The target is a bacterial nucleotidyltransferase domain-containing protein.

Target sequence: MDQAAAINLARQYKSCVQRLIEDAELIMFGSFAKGSFTDDSDIDIAIIVAEMQGDYFDIVPKLWELRGEIDSRIEPVMIEKNFDPSGFLAEVERTGIRI

Starting antibody Fv, with heavy chain (HC) and light chain (LC) each numbered sequentially: VH: QVQLQQSGPELVKPGASVKISCKASGYTFTIYAMNWVKQRPGQGLEWIGRIYPNNGDTNYSEKFKGKATLTADKSSSTAYMHLSSLTSVDSAVYFCARPKGAYPPGDPLDYWGQGTSVTVSS VL: DILLTQSPAILSVSPGERVSLSCRASQSVSSFLHWYQQRTNGSPRPLIKYASYLASGIPSRFSGSGSGTDFTLNINSVESEDIADYFCQQSYSSPLTFGAGTKLELK

Backbone model:
């Protein structure tokens, strides 16, 4: 699987996620975004939300469940837009591929 | 590819200290927590704590407060764990490990170092 | 601290057998329960994430189930390469905690 195929899968995943979190923004990061992927690589997807609505511990399992509609290589990472003390969101925005 | 390369084995006397290193490569070191985990022979794994290298923030398991001190050097992409006042119960293999995400810290630990053996001998 | 109790401590099996490994949490961890495999002299590696989702590169003979307090790792046909220690870990509450492990060995 190449980067273009991974982007296509990420777009399909975005449609599923937006049924759960209407305003979610998605950025593909990691090896598929960098072009350093292998056959065992995850499709790493940052899911950016304005504020954590509802319970984080309920939402994240649902994000993992939604990958089953698309591709089992998808690994979601949830990020709150206004809480980025490590700079992870800033780095993902700078280096990732917006979906 | 993500790699975590730990320093070599340590043989030390009771009461001494040791500093274990974990050099990271293949990713942006500063934006992910580095976790530390202890494993004694025949016993499970114990989470020691984590450090966020960007700002130096740490979280420690209560058991390891006063025993372990976590630091990071951004310029060398290296995390460190200092263990003080060593006794026989500190003899273990120590791992550094990194999750996939940064905040909130609910992700499992995807990437592990090879482990550093510490032996405290009388 | 959330205690994770794994059973059995040691499981002896023949190749091709189906096995089930148990992990019980002292309080609910929702689906924030992960499984790791550790071969002799190796580092732990992710096996199952969030109770039931295979990590990349893990064979489909592995599966996980459960939510809340009771979790199961299944291997539907054990192969010799599956001989290892298996650990569960919760990430619901700080501090992160692990089970004591199940050692899987051949008869």

All structures and binding outcomes described here are computed predictions, not measurements.

## Trial 1: HC Lys100Arg and Tyr103Trp

In the starting design, the first baseline, HC Lys100 forms salt bridges with target Asp42, Asp44 and Glu75, while HC Tyr103 rests against target Phe83, Pro85 and Ser86. With both substitutions, predicted affinity is lower, and neither is kept.

HC Arg100 bridges only to target Glu75, and HC Trp103 loses target Ser86. Lysine's compact charged tip may fit the acidic cluster better, though the bulkier ring could also be responsible.

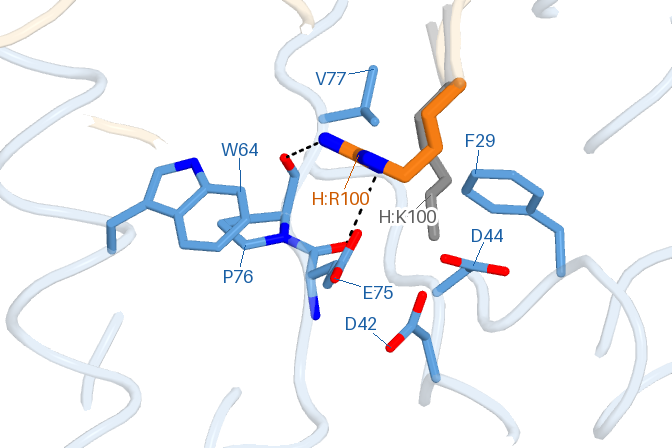
HC Lys100Arg near target Asp42, Asp44 and Glu75, with the old side chain gray, the new one orange and target residues blue. In every panel, a dashed line is a polar contact in that particular model; the text counts only contacts that most of the models share.

## Trial 2: HC Pro105Asn and LC Ser30Lys

HC Pro105 has no lasting target contact, and LC Ser30 hydrogen-bonds to the backbone of target Phe57. The pair is expected to enhance affinity and enters the baseline.

LC Lys30 forms salt bridges with target Asp55 and Asp58, and both new residues touch target Phe57. Charge pairing is a plausible reason, but its effect cannot be separated from that of replacing the proline.

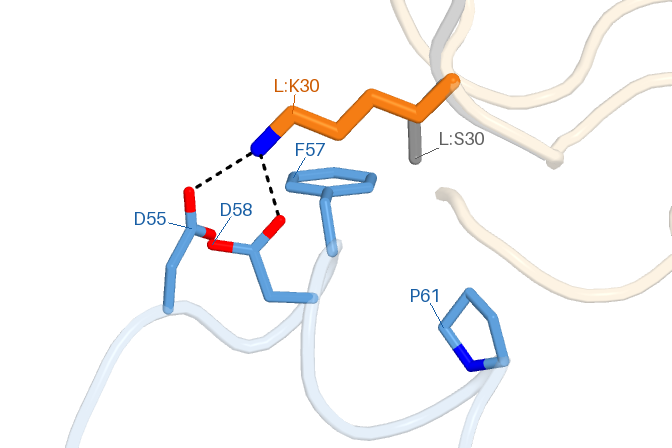
LC Ser30Lys beside target Asp55, Phe57 and Asp58.

## Trial 3: HC Tyr32Lys and Ala102Ile

HC Tyr32 in CDR-H1 and HC Ala102 in CDR-H3 both lean on target Phe88. Predicted affinity falls, so the baseline stands.

Both replacements still reach that ring, and HC Ile102 adds target Phe83, but other HC contacts with target Ile79, Gly87 and Glu91 disappear. A charge beside this hydrophobic patch may be costly, or the branched isoleucine may crowd its neighbours.

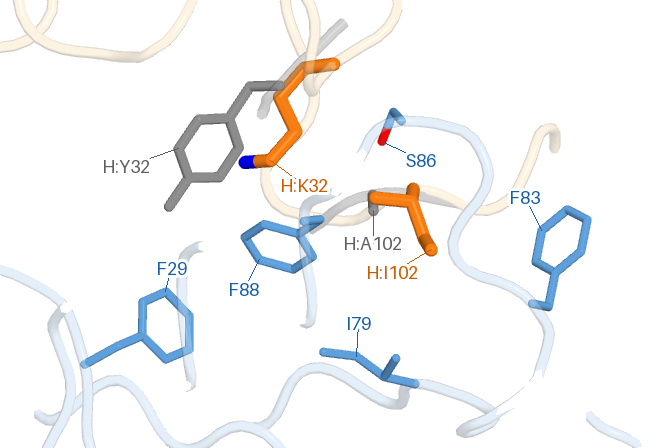
HC Ala102Ile and Tyr32Lys with target Ile79, Phe83 and Phe88.

## Trial 4: LC Lys49Gly and Tyr53Val

Framework residue LC Lys49 touches target Trp64 and pairs with target Glu75. LC Tyr53 covers target Trp64, Glu65 and Arg67 and hydrogen-bonds to the Glu65 backbone. Predicted affinity is much lower, and both substitutions are dropped.

LC Gly49 loses touch with the target, and LC Val53 retains only target Trp64. HC Lys100 also loses its bridge to target Asp42. The shorter residues probably sacrifice both polar bonds and coverage of the target helix.

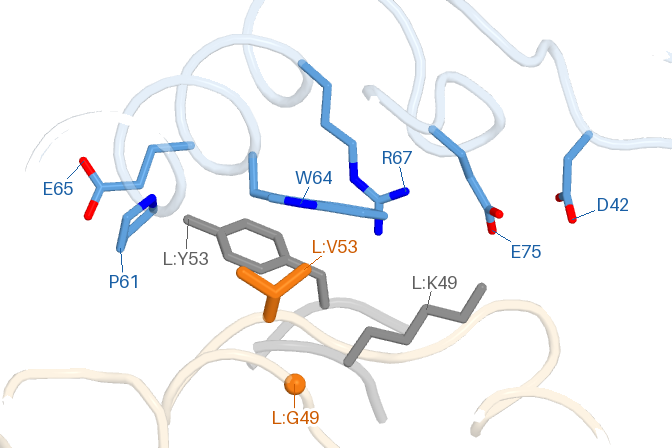
LC Tyr53Val and Lys49Gly with target Trp64, Glu65, Arg67 and Glu75.

## Trial 5: HC Tyr32Val and Gly106Leu

HC Tyr32 contacts target Phe88, while HC Gly106 only grazes target Tyr56. Predicted affinity is higher, and both substitutions are carried forward.

HC Val32 keeps target Phe88, and HC Leu106 finds no consistent partner. Nearby, HC Tyr103 regains target Phe83 and HC Pro104 regains target Tyr56. The benefit may be indirect, through the way CDR-H3 settles, since the new side chains' own contacts do not explain it.

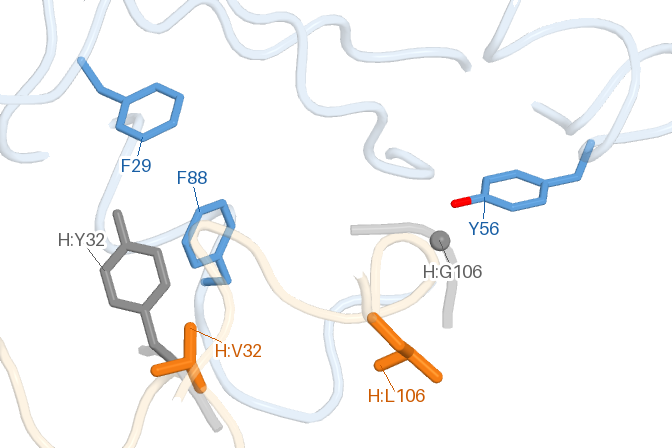
HC Tyr32Val and Gly106Leu with target Phe29, Tyr56 and Phe88.

## Trial 6: HC Lys100Arg and LC Phe32Tyr

HC Lys100 engages the acidic cluster, and LC Phe32 nestles among target Tyr56, Phe57, Val60 and Pro61. These substitutions are expected to reduce affinity sharply and are discarded.

This time HC Arg100 preserves the salt bridges. LC Tyr32 hydrogen-bonds to the target Phe57 backbone but leaves target Tyr56 and Val60. Accommodating the hydroxyl may pull the ring from its hydrophobic seat, although the arginine, also present in trial 1, may share the cost.

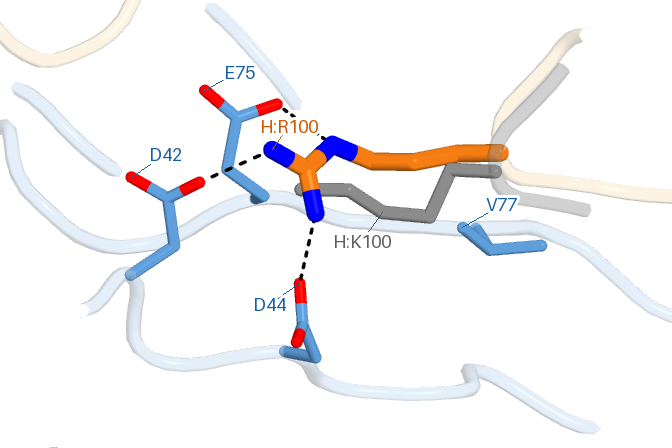
HC Lys100Arg among target Asp42, Asp44, Glu75 and Val77.

## Trial 7: HC Thr28Glu and Gly101Pro

HC Thr28 hydrogen-bonds to target Glu91, and HC Gly101 lightly brushes target Val77 and Phe88. Predicted affinity is far lower, leaving the baseline unchanged.

HC Glu28 puts a negative charge beside target Glu91. HC Pro101 meets target Phe29 and Phe88, while HC Val32 and Ala102 lose the latter. Both charge repulsion and a distorted loop are plausible causes.

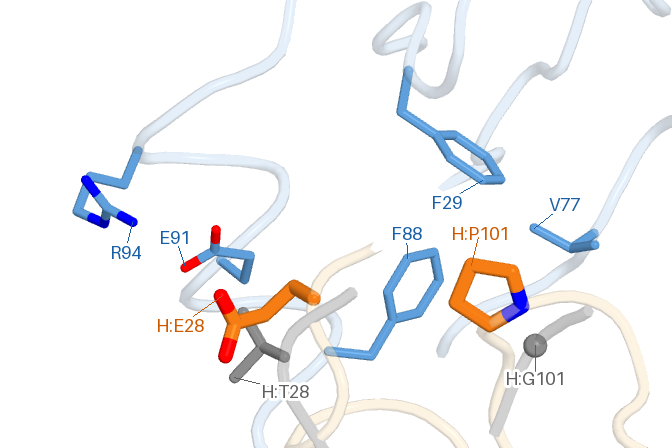
HC Gly101Pro and Thr28Glu with target Phe29, Phe88 and Glu91.

## Trial 8: HC Tyr103Arg and Asn105Phe

In CDR-H3, HC Tyr103 lies against target Phe83, and HC Asn105 skims target Tyr56. The pair is expected to reduce affinity and is not kept.

HC Arg103 leaves target Phe83 to hydrogen-bond with target Tyr56, which HC Pro104 no longer touches. HC Phe105 makes no stable contact. The new hydrogen bond apparently fails to repay the lost nonpolar contacts.

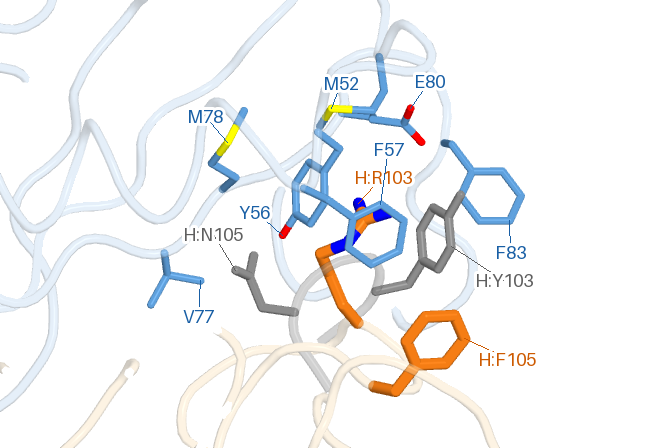
HC Tyr103Arg and Asn105Phe with target Tyr56, Phe57 and Phe83.

## Trial 9: HC Ala102Pro and LC Lys30Ser

HC Ala102 touches target Phe88. LC Lys30 bridges to target Asp55 and Asp58 and contacts target Phe57. Predicted affinity is about the same, so the baseline stays.

HC Pro102 adds target Ile79, and HC Tyr103 gains a hydrogen bond to the target Glu80 backbone, while LC Ser30 gives up the salt bridges. Gains and losses may cancel, or those bridges may matter less than trial 2 suggests.

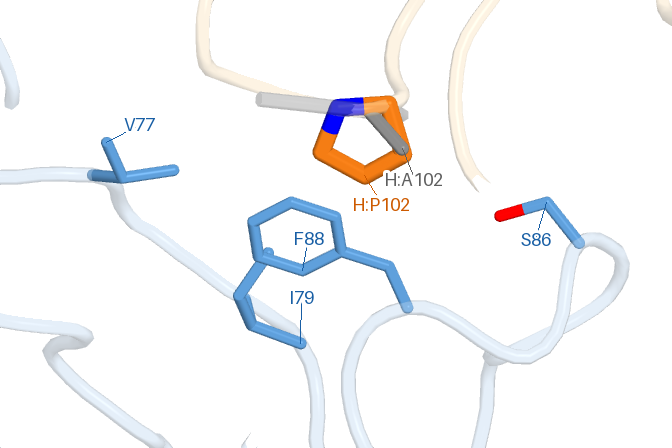
HC Ala102Pro beside target Ile79 and Phe88.

## Trial 10: HC Thr28Ile and Ala102Pro

HC Thr28 supplies the hydrogen bond to target Glu91, and HC Ala102 sits against target Phe88. Predicted affinity is essentially unchanged, and neither substitution is adopted.

HC Ile28 touches target Glu91 without that bond, and HC Pro102 again reaches target Ile79. Proline seems tolerated here, and the threonine's hydrogen bond looks dispensable, at least in this pairing.

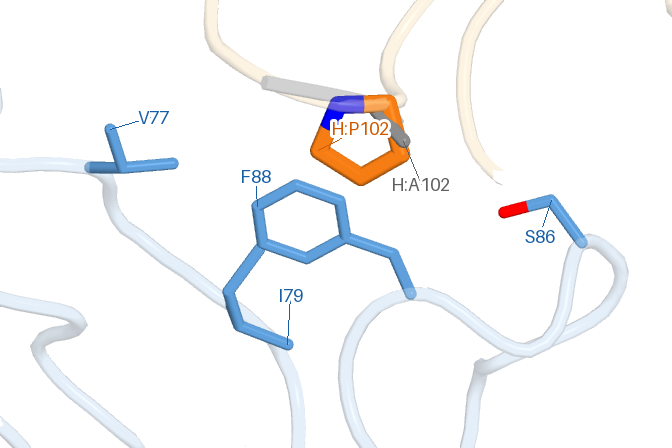
HC Ala102Pro with target Val77, Ile79, Ser86 and Phe88.

## Trial 11: LC Tyr50Lys and Leu54Val

In CDR-L2, LC Tyr50 lies across target Val60 and Trp64, and the LC Leu54 backbone hydrogen-bonds to target Arg67. Predicted affinity drops steeply, and the baseline is retained.

LC Lys50 reaches the same residues as the tyrosine, but LC Val54 loses the hydrogen bond, and LC Ser31 and Phe32 lose target Pro61 and Tyr56, respectively. A flexible, charged chain is probably a poor replacement for a ring on this nonpolar surface, though the valine may contribute.

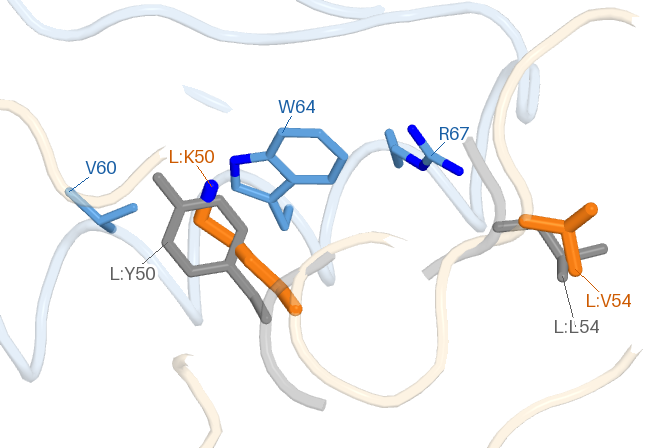
LC Tyr50Lys and Leu54Val with target Val60, Trp64 and Arg67.

## Trial 12: HC Thr30Ala and Gly101Asn

Both original residues make only glancing contact, HC Thr30 with target Ser86 and HC Gly101 with target Val77 and Phe88. Predicted affinity is much lower, so the pair is set aside.

HC Ala30 remains marginal. HC Asn101 presses against target Val77 and Phe88, while neighbouring HC Lys100 loses close packing with target Asp44 and Val77. Asparagine may be too large here and displace the lysine.

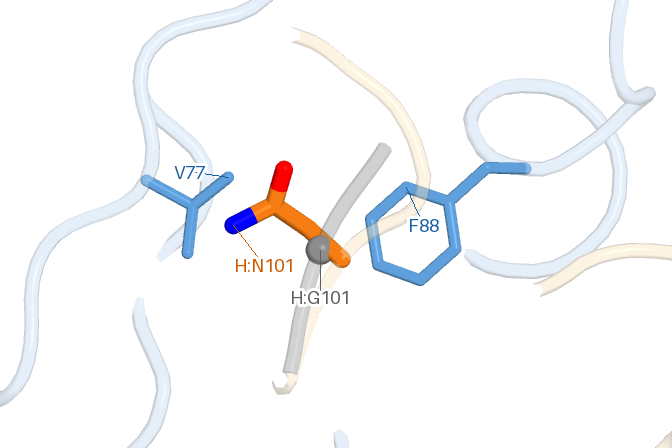
HC Gly101Asn beside target Val77 and Phe88.

## Trial 13: LC Tyr53Pro and Ser56Tyr

LC Tyr53 spans target Trp64, Glu65 and Arg67, and LC Ser56 hydrogen-bonds to target Asp42. The substitutions are expected to reduce affinity and are left out.

LC Tyr56 spreads over target Asp40, Ser41, Asp42 and Arg73, and its backbone bonds to target Glu75. LC Pro53 keeps only target Trp64. As in trial 4, removing the ring and hydrogen bond of LC Tyr53 is a likely cost, and the added contacts do not appear to offset it.

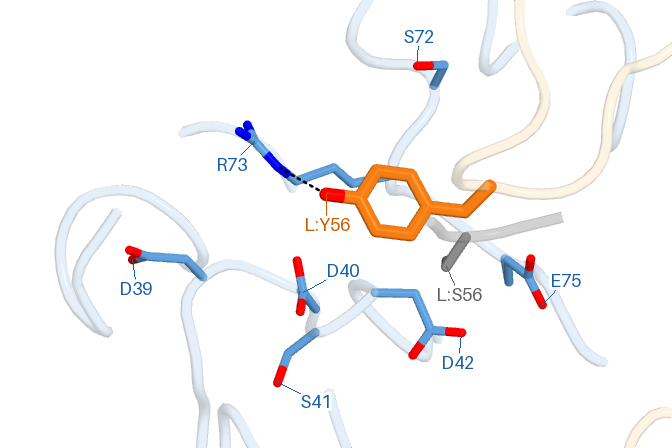
LC Ser56Tyr with target Asp40, Ser41, Asp42, Arg73 and Glu75.

## Trial 14: HC Gly101Ser and Asp107Phe

HC Gly101 just reaches target Val77 and Phe88, and HC Asp107 grazes target Tyr56. Predicted affinity is higher, and both substitutions join the baseline.

HC Ser101 fits against target Val77 and Phe88, and HC Tyr103 gains target Pro85 and Ser86. HC Phe107 remains peripheral. Serine may fill a space that cannot comfortably take asparagine or proline, though replacing the aspartate could also help on this acidic target.

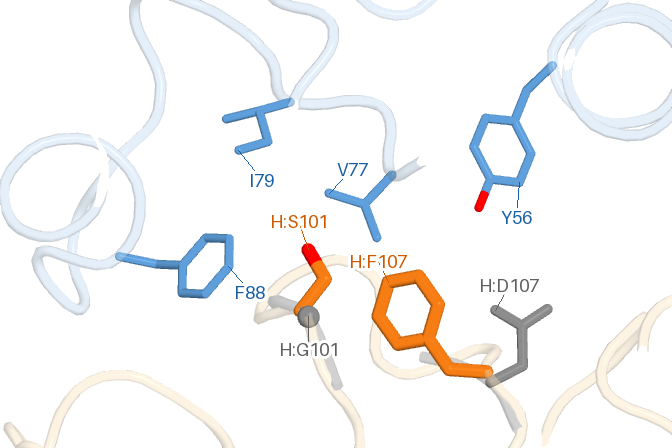
HC Gly101Ser and Asp107Phe with target Tyr56, Val77 and Phe88.

## Trial 15: LC Lys30His and Phe32Val

LC Lys30 now bridges to target Asp58 and touches target Phe57, while LC Phe32 contacts target Tyr56, Phe57, Val60 and Pro61. Predicted affinity is far lower, and the baseline holds.

Each replacement retains only target Phe57, and LC Ser31 and Tyr50 lose target Pro61 and Val60, respectively. Because trial 9 tolerates losing the lysine, the missing aromatic ring is the likelier cause.

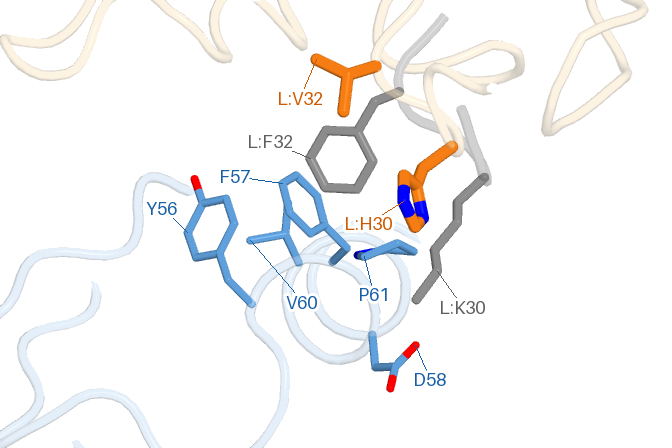
LC Phe32Val and Lys30His with target Tyr56, Phe57, Asp58, Val60 and Pro61.

## Trial 16: HC Ile31Leu and LC Tyr50Trp

HC Ile31 touches target Phe88 and Glu91, with its backbone bonded to target Ser86. LC Tyr50 covers target Val60 and Trp64. The pair is expected to reduce affinity greatly and is rejected.

Both replacements keep these contacts, and HC Leu31 adds target Gly87, so the local contacts do not explain the drop. Altered shapes may shift the wider interface: HC Thr28 loses its bond to target Glu91, and HC Lys100 and Tyr103 lose packing with target Asp44 and Ser86, respectively.

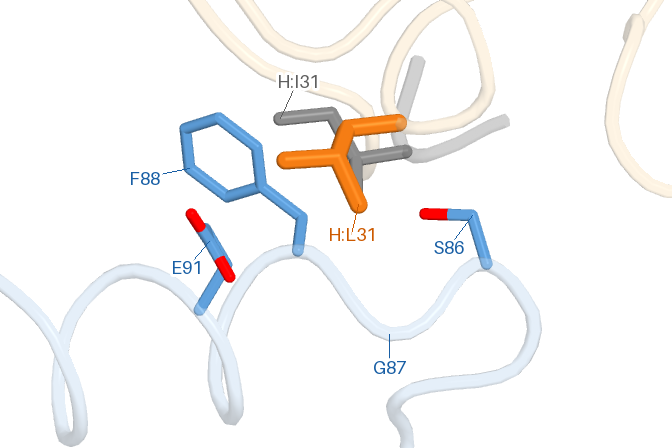
HC Ile31Leu with target Ser86, Gly87, Phe88 and Glu91.

## Final design

The best design is the baseline from trial 14, carrying HC Tyr32Val, Gly101Ser, Pro105Asn, Gly106Leu and Asp107Phe, plus LC Ser30Lys. Its predicted affinity is far higher than that of the starting design, and its interface is modelled with confidence.

Final sequence: VH: QVQLQQSGPELVKPGASVKISCKASGYTFTIVAMNWVKQRPGQGLEWIGRIYPNNGDTNYSEKFKGKATLTADKSSSTAYMHLSSLTSVDSAVYFCARPKSAYPNLFPLDYWGQGTSVTVSS VL: DILLTQSPAILSVSPGERVSLSCRASQSVKSFLHWYQQRTNGSPRPLIKYASYLASGIPSRFSGSGSGTDFTLNINSVESEDIADYFCQQSYSSPLTFGAGTKLELK

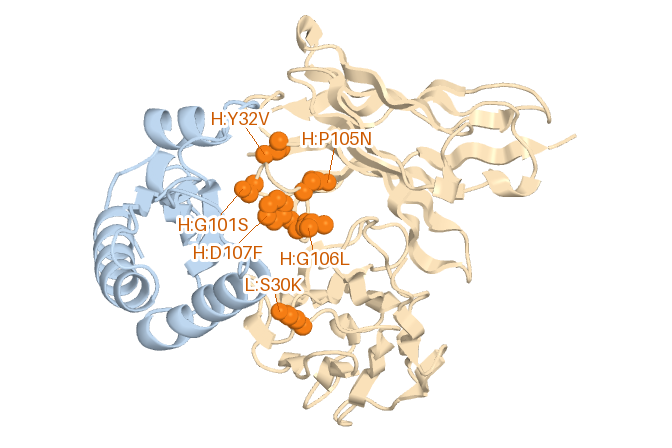
The final complex, with the target pale blue, the binder pale orange and side chains that differ from the start as orange spheres.

## What the predictions favor

Every trial pairs two substitutions, so preferences at single positions are inferences. Facing the target's acidic residues, the predictions favor lysines: HC Lys100 at target Asp42, Asp44 and Glu75, LC Lys49 at target Glu75 and, less decisively, LC Lys30 at target Asp58. Along the target helix from Tyr56 to Arg67, they favor the aromatic rings of LC Phe32, Tyr50 and Tyr53.

Around target Phe83 and Phe88, they favor nonpolar HC Ile31 and Val32, aromatic HC Tyr103, a small serine at HC 101, and alanine or proline at HC 102. HC Asn105, Leu106 and Phe107 accompany the gains but touch the target little, and may act through loop shape.

The predictions argue against an acid facing target Glu91, new charges at HC 32, HC 103 or LC 50, asparagine or proline at HC 101, and shrinking the LC aromatics. Even conservative swaps at the main contacts, such as lysine to arginine, phenylalanine to tyrosine or tyrosine to tryptophan, appear only in designs with lower predicted affinity.